The target was the F-box/kelch-repeat protein SKIP4 from Arabidopsis thaliana.

Target sequence: MACIVEDPQRAGQSNETQIALISGVPDDISKSCLARVPREYHMAMKCVSRRWRDFVCSDEMCDYRNEFNLAESWIYALCRDISGGVFLHMLNPFSSRRSWKRINDYPYIPMREGMGFAVLGKRLFVLGGCGWLEDATDEIYCYDAAMNTWFDVVPPLSTKRCYFACETLDGKIIAIGGLGLNPNAKRTWDIYDPLTRTCKSCSDVNIVPEMEDSFVMDGRIYIRGGVGGSSTAVYSASSGIWERMDDDMASGWRGPAVVVAGDLYVLDQTFGAKLTMWCKDTRMWIHIGKLSQLVMKQPCRLVSIGNSIFVIGKDCSTVVIDVENVRKNKMNGVMVCSSIPKTWDDDIDVISCKSVAI

Starting nanobody (VHH), numbered sequentially along the chain: QVQLQESGGGLVQPGGSLRLSCAASGFTFSDHEMSWVRQAPGEGREWVSAISGIGGSTYYADSVKGRFTIARDNVKNTLYLLMDSLKSDDTAVYYCARSTYNWAYFYTLDIWGQGTQVTVSS

In silico complex, binder last:
């Protein structure tokens, strides 16, 4: 679609004669109409005028869509190719032709391991990590999914980290434990607040040096680390207190985890790929079903949208599992699956996956 | 053609001062927020300071606050960075850049100068 620019603003003028968003329509009503357009068309809307581009990319539009339950979640996969290059793939799960697309980007993200990957609003964060001959870094890369661009300057973490737990809670990004320059730093966590340009660093003896996995549930961050995931802990951001994880819950956490409508699901990879759900009432893991190891090779990552779990493996090969019946019936759930083809790119490892709702 | 060109870098002793300049051409200078960004050897880019188009608002990184002053002359289309009380940590290539979008302290910068080297050593 060709971009149409109605009238550029004149430099140096204080007169703010603005062209209406939609001719003959008050701007408040125009914004309500534009905010209701499906996300797949937002790229085309940016080409209509400068005012349309500014509104489509604004926090105002994103906030309006969230407030009125219009937000659409797309999936982003942090990937590494055979050369060690780090990049993003994106999936619109609502498209009639569901396929992964590589995000063409600048800047170049250096070849690194043990990076954090988090989402805050419409923005994706790649945090920390280490190189082959380099210690951990405090660098952060930030992608704005509405603008479809990377920021060129991003404030860093207060502590250089790799192989750490990284989650978003209460409008802040929390980076927990991991490896760094100082052995005592292994027991620290940073609270990164992008709005205030502050990064507060704290310490606690309950933090272990190597983090393997994490998830957020009920205002708490659950972490698993150590050899074979032997150490677990729970952080409550509201109180700042570390708590002990339920032993029965911890014992079944043997693979990637995702939370769907307050219920914890784990792809237990001990003896094949078994999807299980934690039942709070009985404090037991319920077996939901198995995934073929021929279809889904480790490592797999999980992300949820609504009642669907996306299991994402090598080359972004994806299985979609609908757990609506499991949630409603608890005892007689039927695992309904569909698949999304792998990418055209060869030999792509998926480091982490998140969803962004706009 | 849009261009930014820095000058005024050099070698200085700790506690010394330097003034950096950035000449802008090819665009309406006063319409744009401008930034200084620095990069030390082997480090990522660090935002240093920014100034609004008309010069009414100035912003500084905590590492330079109170020591550095950003200014602009919209008649001469020139951006300045006055650096006082320099430390060895200030050693870097300093870039002048034009802002296009920012969110809090996150910047998208579309036009960059070639940079000028500042070295602080005893």
């Amino acid at each position: 679609m060709a971009c149409i620019v109605e009238d550029p603003q004149r430099a140096g003028q204080s007169n703010e004669t603005q062209i209406a968003l939609i001719s003959g329509v008050p701007d408040d009503i125009s914004k309500s109409c534009l905010a209701r357009v499906p996300r797949e068309y937002h790229m085309a809307m940016k080409c209509v005028s400068r005012r349309w581009r500014d509104f489509v990319c604004s926090d105002e539009m994103c906030d309006y869509r969230n407030e009125f339950n219009l937000a659409e979640s797309w999936i982003y996969a942090l990937c590494r190719d055979i050369s060690g290059g780090v990049f993003l793939h994106m999936l619109n799960p609502f498209s009639s032709r569901r396929s992964w697309k590589r995000i063409n980007d600048y800047p170049y993200i250096p070849m690194r391991e043990g990076m954090g990957f988090a989402v805050l609003g419409k923005r994706l964060f790649v945090l920390g990590g280490c190189g082959w001959l380099e210690d951990a870094t405090d660098e952060i890369y930030c992608y704005d999914a509405a603008m479809n661009t990377w920021f060129d300057v991003v404030p860093p973490l207060s502590t250089k980290r790799c192989y750490f737990a990284c989650e978003t809670l209460d409008g802040k990004i929390i980076a927990i434990g991991g490896l760094g320059l100082n052995p005592n730093a292994k027991r620290t966590w940073d609270i990164y607040d992008p709005l205030t340009r502050t990064c507060k660093s704290c310490s606690d003896v309950n933090i272990v040096p190597e983090m393997e996995d994490s998830f957020v549930m009920d205002g708490r961050i659950y972490i698993r680390g150590g050899v074979g995931g032997s150490s677990t802990a729970v952080y409550s951001a509201s109180s700042g207190i570390w708590e002990r994880m339920d032993d029965d819950m911890a014992s079944g956490w043997r693979g990637p985890a995702v939370v769907v409508a307050g219920d914890l699901y784990v792809l237990d990879q001990t003896f094949g790929a078994k999807l299980t759900m934690w039942c709070k009432d009985t404090r037991m893991w319920i077996h939901i079903g198995k995934l073929s190891q021929l279809v889904m090779k480790q490592p797999c990552r999980l992300v949820s949208i609504g009642n669907s779990i996306f299991v994402i493996g090598k080359d972004c090969s994806t299985v979609v599992i609908d757990v609506e019946n499991v949630r409603k019936n608890k005892m007689n759930g039927v695992m309904v699956c569909s698949s999304i083809p792998k990418t055209w790119d060869d030999d792509i490892d998926v480091i982490s996956c998140k969803s962004v709702a706009i | 053609q849009v261009q930014l060109q820095e000058s005024g870098g050099g070698l200085v002793q700790p506690g010394g001062s330097l003034r950096l300049s950035c000449a802008a051409s090819g665009f309406t200078f006063s319409d744009h927020e401008m930034s200084w960004v620095r990069q030390a050897p082997g480090e990522g880019r660090e935002w240093v300071s920014a100034i609004s188009g008309i010069g009414g608002s100035t912003y500084y990184a905590d590492s330079v606050k109170g020591r550095f002053t950003i200014a602009r002359d919209n008649v001469k289309n020139t951006l300045y960075l006055l650096m006082d009380s320099l430390k060895s940590d200030d050693t870097a290539v300093y870039y002048c850049a034009r802002s296009t979008y920012n969110w809090a302290y996150f910047y998208t910068l579309d036009i960059w100068g070639q940079g000028t080297q500042v070295t602080v050593s005893s």

All structures and binding outcomes here were predicted by a model, and none was measured in an experiment.

Round 1 introduced W103Q into the binder's CDR3 and was predicted to weaken binding. W103 had rested against target residues R123, F125, F151, P194 and L195, a largely nonpolar patch. With glutamine there, the model could not place the binder with confidence. A small polar amide was probably a poor substitute for the broad indole ring, and the starting design remained the current lead.

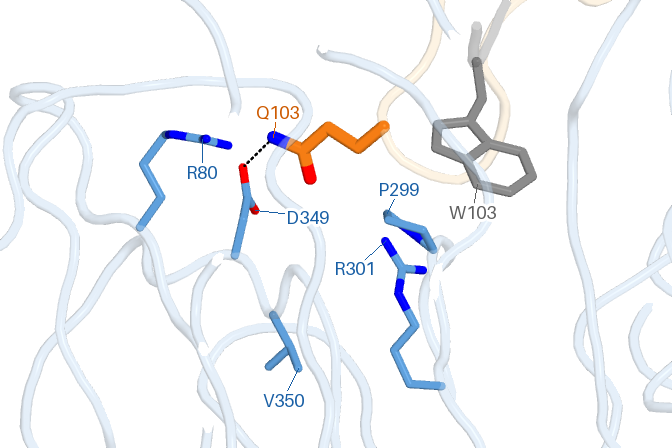
W103Q, with the old binder laid onto the new pose, showing the old side chain in gray, the new one in orange and target residues R80, P299, R301, D349 and V350 in blue. The close-ups each come from a single predicted structure, whose polar contacts are dashed; the text counts only contacts that most of the models share.

In round 2, the CDR3 mutation L109W came out behind in the prediction. L109 had touched target D152 and hydrogen-bonded to it through its own backbone. The tryptophan variant gave no reliable pose, so excess bulk was only a possible explanation. Leucine was retained.

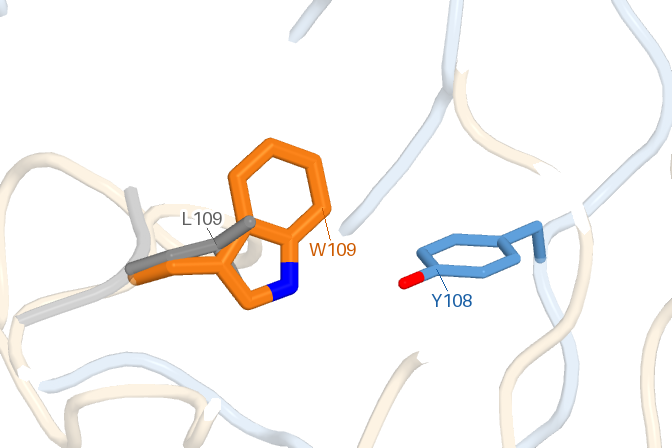
L109W, with the old binder laid onto the new pose and target Y108 drawn.

Round 3 tried L109A, which left the binder less likely to bind, by the model. Again the pose was uncertain. Alanine could in principle have made the same backbone hydrogen bond to target D152, which suggested that the side chain also mattered, perhaps by supporting the loop. The mutation was dropped.

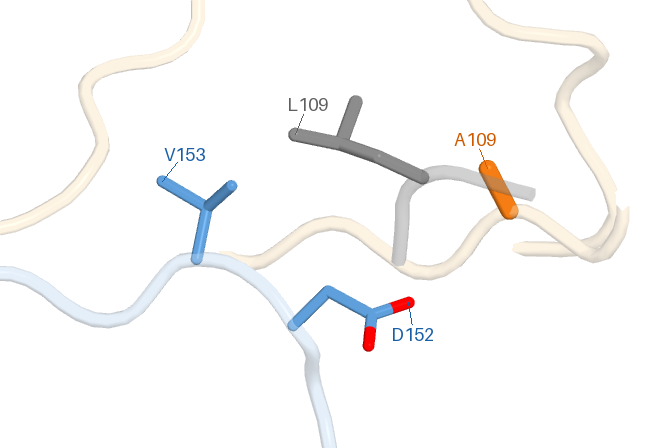
L109A beside target D152 and V153.

L109F, in round 4, was predicted to be beneficial and entered the current lead. F109 kept the backbone hydrogen bond to target D152 but not leucine's packing against it. Binder framework residue W112 now lay against D152, while binder W47 lost contact with target V153. Taken together, the variants suggested a preference for a sizeable hydrophobic group at position 109, with alanine too small and tryptophan too large.

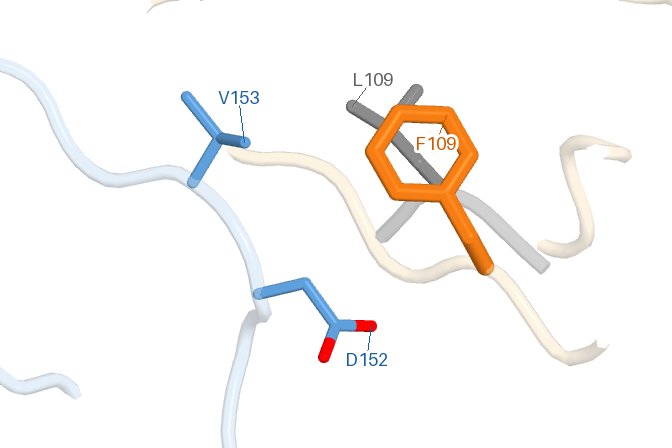
L109F with target D152 and V153.

Round 5 paired two CDR3 mutations, Y105F/F106W, and was far inferior by the score. Binder Y105 had leaned on target R197, and binder F106 had sat in a hydrophobic pocket formed by target F125, C142, F151, V154, P155, Y192 and P194. No dependable pose emerged for the variant. Tryptophan may have overfilled the pocket, but its effect could not be separated from the loss of the tyrosine hydroxyl. Neither mutation was kept.

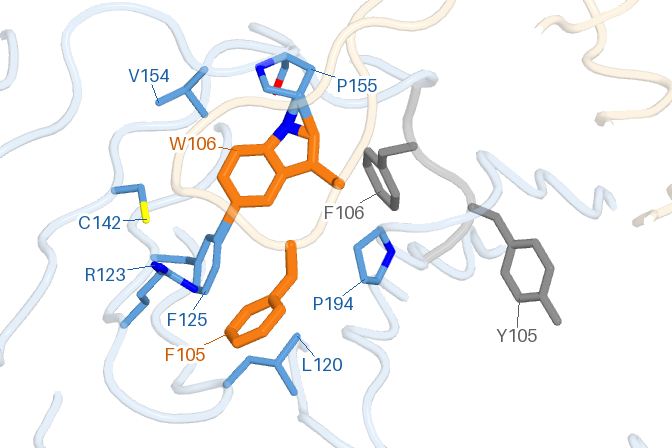
Y105F/F106W, with the old binder laid onto the new pose, among target residues including F125, C142, V154, P155 and P194.

In round 6, T108M in CDR3 came out ahead in the prediction. Threonine had reached only F151 of the target, whereas methionine, in a shifted pose, spread across M147, T149, W150 and F151. Its long, flexible, nonpolar side chain probably covered a surface that the short, branched threonine could not. The current lead now carried T108M/L109F.

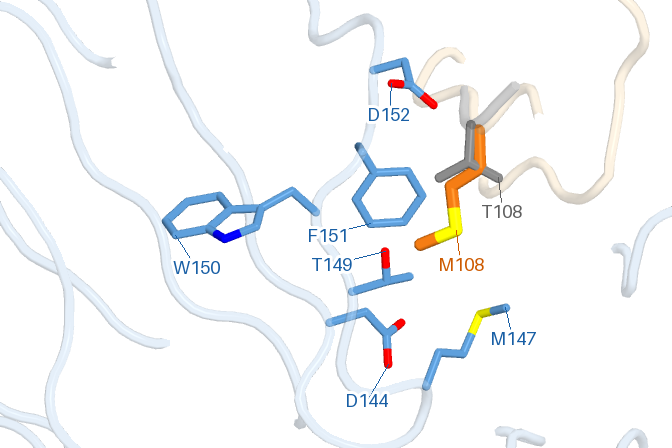
T108M near target M147, T149, W150 and F151.

Round 7 changed the same position with M108H, a mutation predicted to be deleterious. Histidine still touched target T149 and formed hydrogen bonds to D152 and the backbone of W150, but it gave up the packing against M147, W150 and F151. The pose moved, bringing binder D31 and E33 to target N15 and G12, respectively, and breaking the hydrogen bond between binder Y101 and target R123. The new polar contacts apparently did not repay these losses, and methionine stayed.

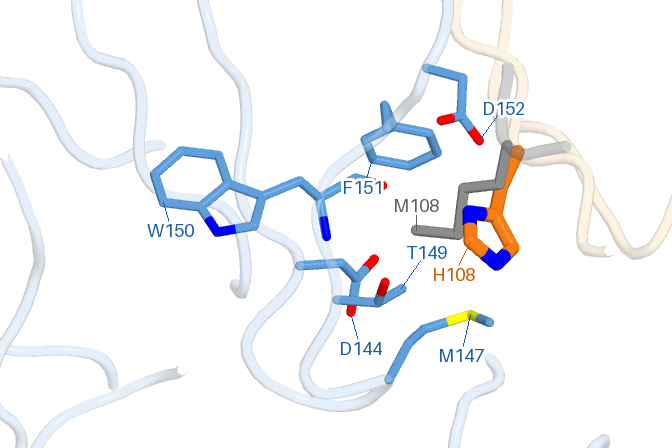
M108H with target M147, T149, W150, F151 and D152.

With M108L in round 8, the design was inferior to the current lead by the score. Leucine preserved the contacts with target M147, T149 and F151 but missed W150, while binder E33 picked up contacts with target R10 and A11. Hydrophobicity alone therefore seemed insufficient at position 108, where the reach of an unbranched side chain may have mattered. M108 was again retained.

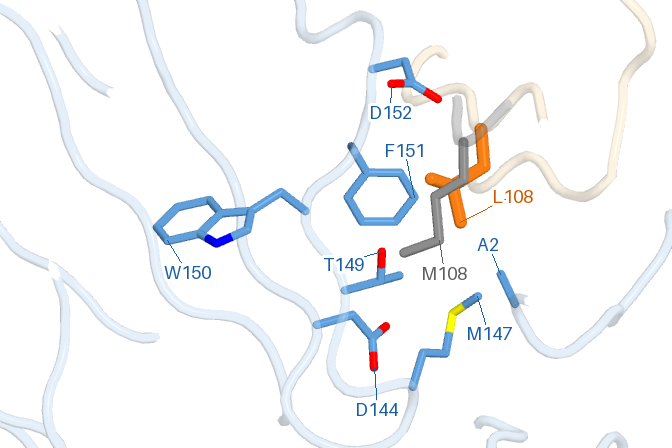
M108L alongside target M147, T149, W150 and F151.

Round 9 placed A104K in CDR3, and the model rated the variant less likely to bind. Like alanine, lysine touched target L195, but the binder shifted and its W103 came away from target F125 and L195. New contacts formed between binder H32, E33 and W47 and target G12, A11 and P8, respectively. A charged side chain beside a nonpolar patch may have unsettled the neighboring tryptophan. The current lead was unchanged.

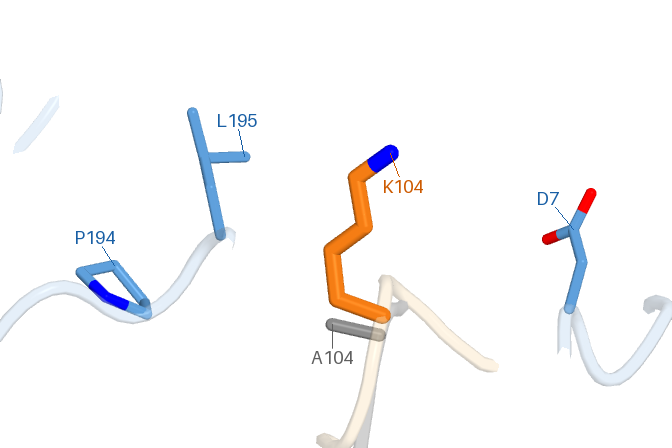
A104K with target D7, P194 and L195.

The round 10 variant, W103Y/F106I, fell far behind in the prediction. Y103 held on to target R123, F151, P194 and L195 but lost E6 and F125. I106 reached only target F125, F151 and V154, leaving C142, P155, Y192 and P194 without its contact. As the pose moved, binder E46 gained a salt bridge to target R197 and binder W112 left target D152. Both smaller side chains seemed to fill their sites less well, though neither could be blamed alone, and both were discarded.

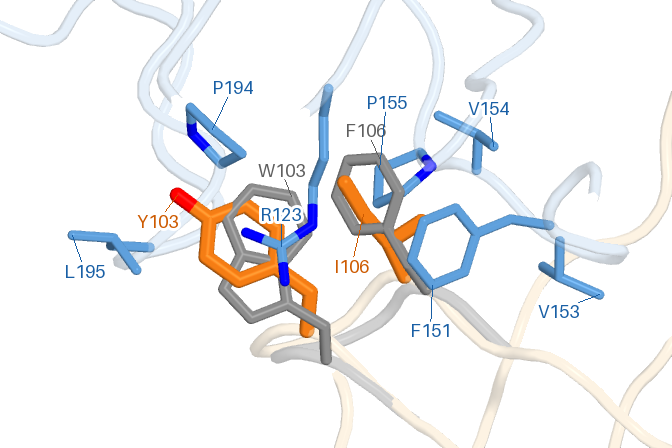
W103Y/F106I among target R123, F151, V154, P155, P194 and L195.

In round 11, W103R was predicted to weaken binding. Arginine abandoned the patch that tryptophan had covered and only grazed target D59. The binder repositioned, gaining a salt bridge from its E43 to target K160, but its A104 lost target L195 and its F106 lost target Y192. As with glutamine, a polar side chain appeared unable to replace the aromatic surface, so W103 stayed.

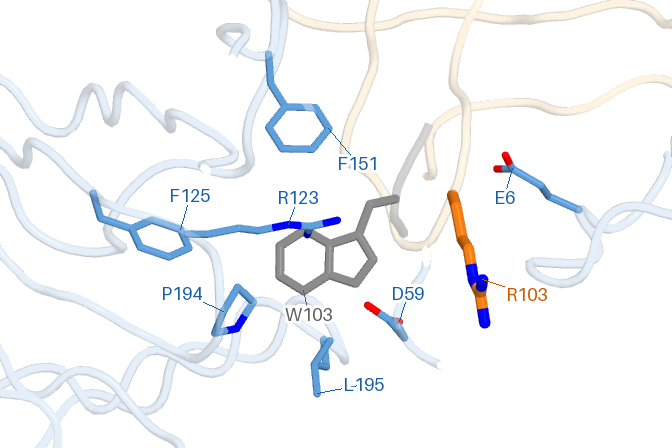
W103R with target D59, R123, F125, F151, P194 and L195.

Round 12 combined N102Q/A104W in CDR3 and was predicted to strengthen binding greatly. N102 had only brushed target C3 and V5. Q102 made backbone-to-backbone hydrogen bonds with target I4 and E6, lay against V5, and hydrogen-bonded to D7 and R10. W104 kept alanine's contact with target L195, added P8, and formed its own backbone bond to E6. Elsewhere, binder E33 and S99 met target C3 and binder Y59 bonded to target Q13, although binder W103 lost target F125.

The pattern suggested that CDR3 now paired with the target's N-terminal strand, much as neighboring strands do in a sheet. Neither mutation was tried alone, so the gain belonged to the pair, and both joined the current lead.

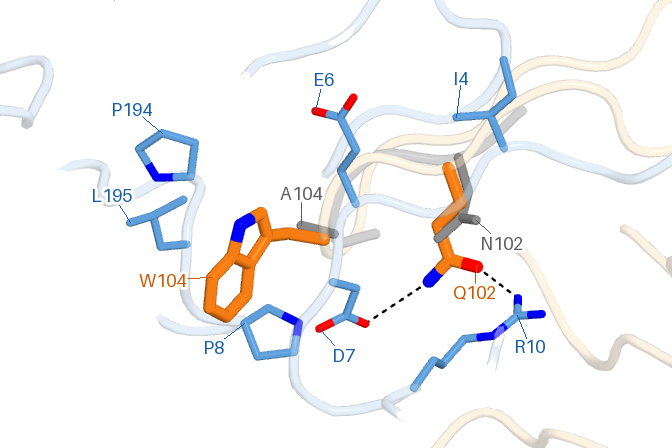
N102Q/A104W with target I4, E6, D7, P8, R10 and L195.

W103Q/Y105W, in round 13, made the design far less likely to bind, by the model. Q103 exchanged tryptophan's packing on target R123, F151, P194 and L195 for hydrogen bonds to D59 and R123. W105 kept tyrosine's contacts with target T196 and R197, lost L195, and added P155, Y192 and P194. In the altered pose, binder E33 lost target C3 and its salt bridge to target R10. Harm from W103Q would have been consistent with round 1, but the share due to Y105W was unknown. The pair was rejected.

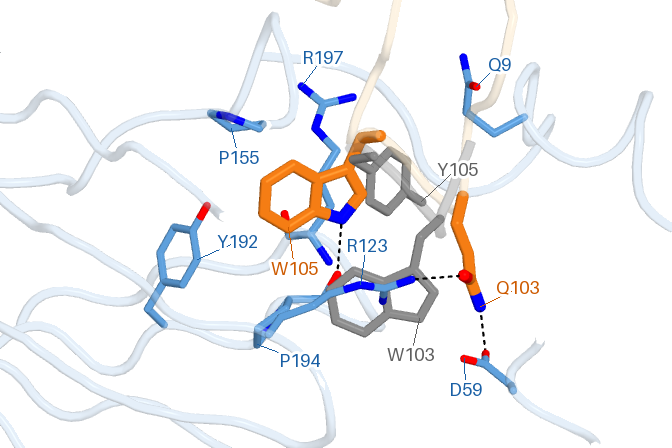
W103Q/Y105W near target D59, R123, P155, Y192, P194 and R197.

Round 14 tested Y105D, which came out behind the current lead in the prediction. Aspartate formed a salt bridge with target R197 and touched P155, but lacked tyrosine's contacts with L195 and T196. Binder R45 traded its salt bridge to target D152 for a bond to that residue's backbone, and binder Y59 lost its hydrogen bond to target Q13. The new charge pair was probably worth less than the ring's broader coverage, and Y105 was kept.

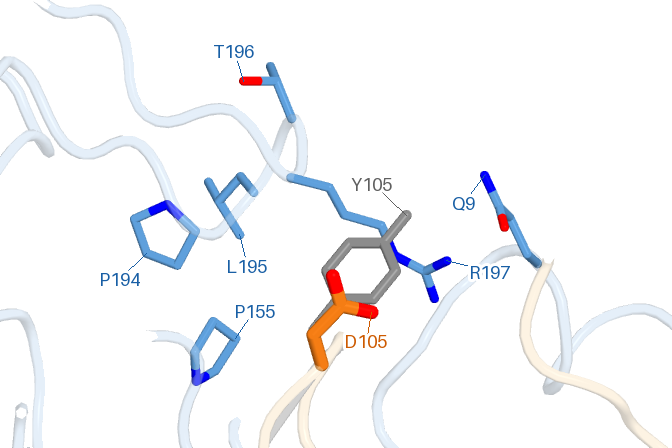
Y105D with target P155, L195, T196 and R197.

The best design overall was that of round 12, carrying N102Q/A104W/T108M/L109F. It was far superior to the start by the score, and its interface was predicted with confidence.

Final sequence: QVQLQESGGGLVQPGGSLRLSCAASGFTFSDHEMSWVRQAPGEGREWVSAISGIGGSTYYADSVKGRFTIARDNVKNTLYLLMDSLKSDDTAVYYCARSTYQWWYFYMFDIWGQGTQVTVSS

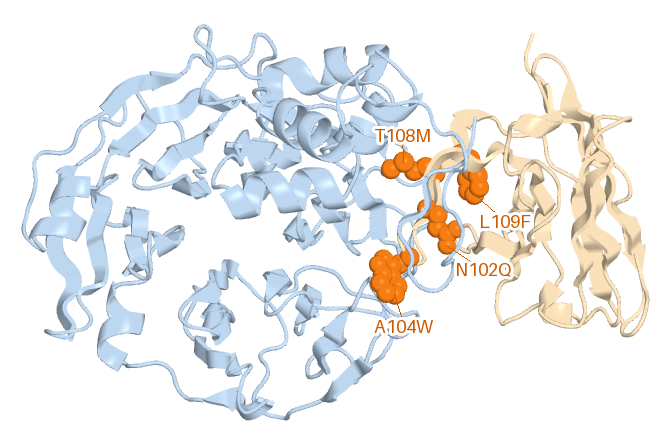
The whole final complex, with the target in pale blue, the binder in pale orange and the side chains of N102Q/A104W/T108M/L109F as orange spheres.

Against SKIP4, the predictions favored a CDR3 that held two stretches of the target through backbone hydrogen bonds. Binder T100, Q102 and W104 paired with target I4 and E6, while binder Y107 bonded to target D152 and V153, with F109 also reaching D152. Glutamine at 102 and tryptophan at 104 were favored as a pair. Around these bonds, the model preferred broad, mostly nonpolar side chains: tryptophan at 103 over target F151, P194 and L195, tyrosine at 105 along L195 to R197, and phenylalanine at 106 in the pocket lined by F125 and Y192. It also preferred methionine at 108, spanning target M147 to F151, and phenylalanine at 109.

The predictions disfavored glutamine or arginine at 103, lysine at 104, aspartate at 105, threonine, leucine or histidine at 108, and very small or very large residues at 109. Replacing F106 also looked risky, though it was only changed alongside other mutations. New hydrogen bonds or salt bridges did not improve predicted binding when they came at the cost of the nonpolar packing at positions 103, 105 and 108.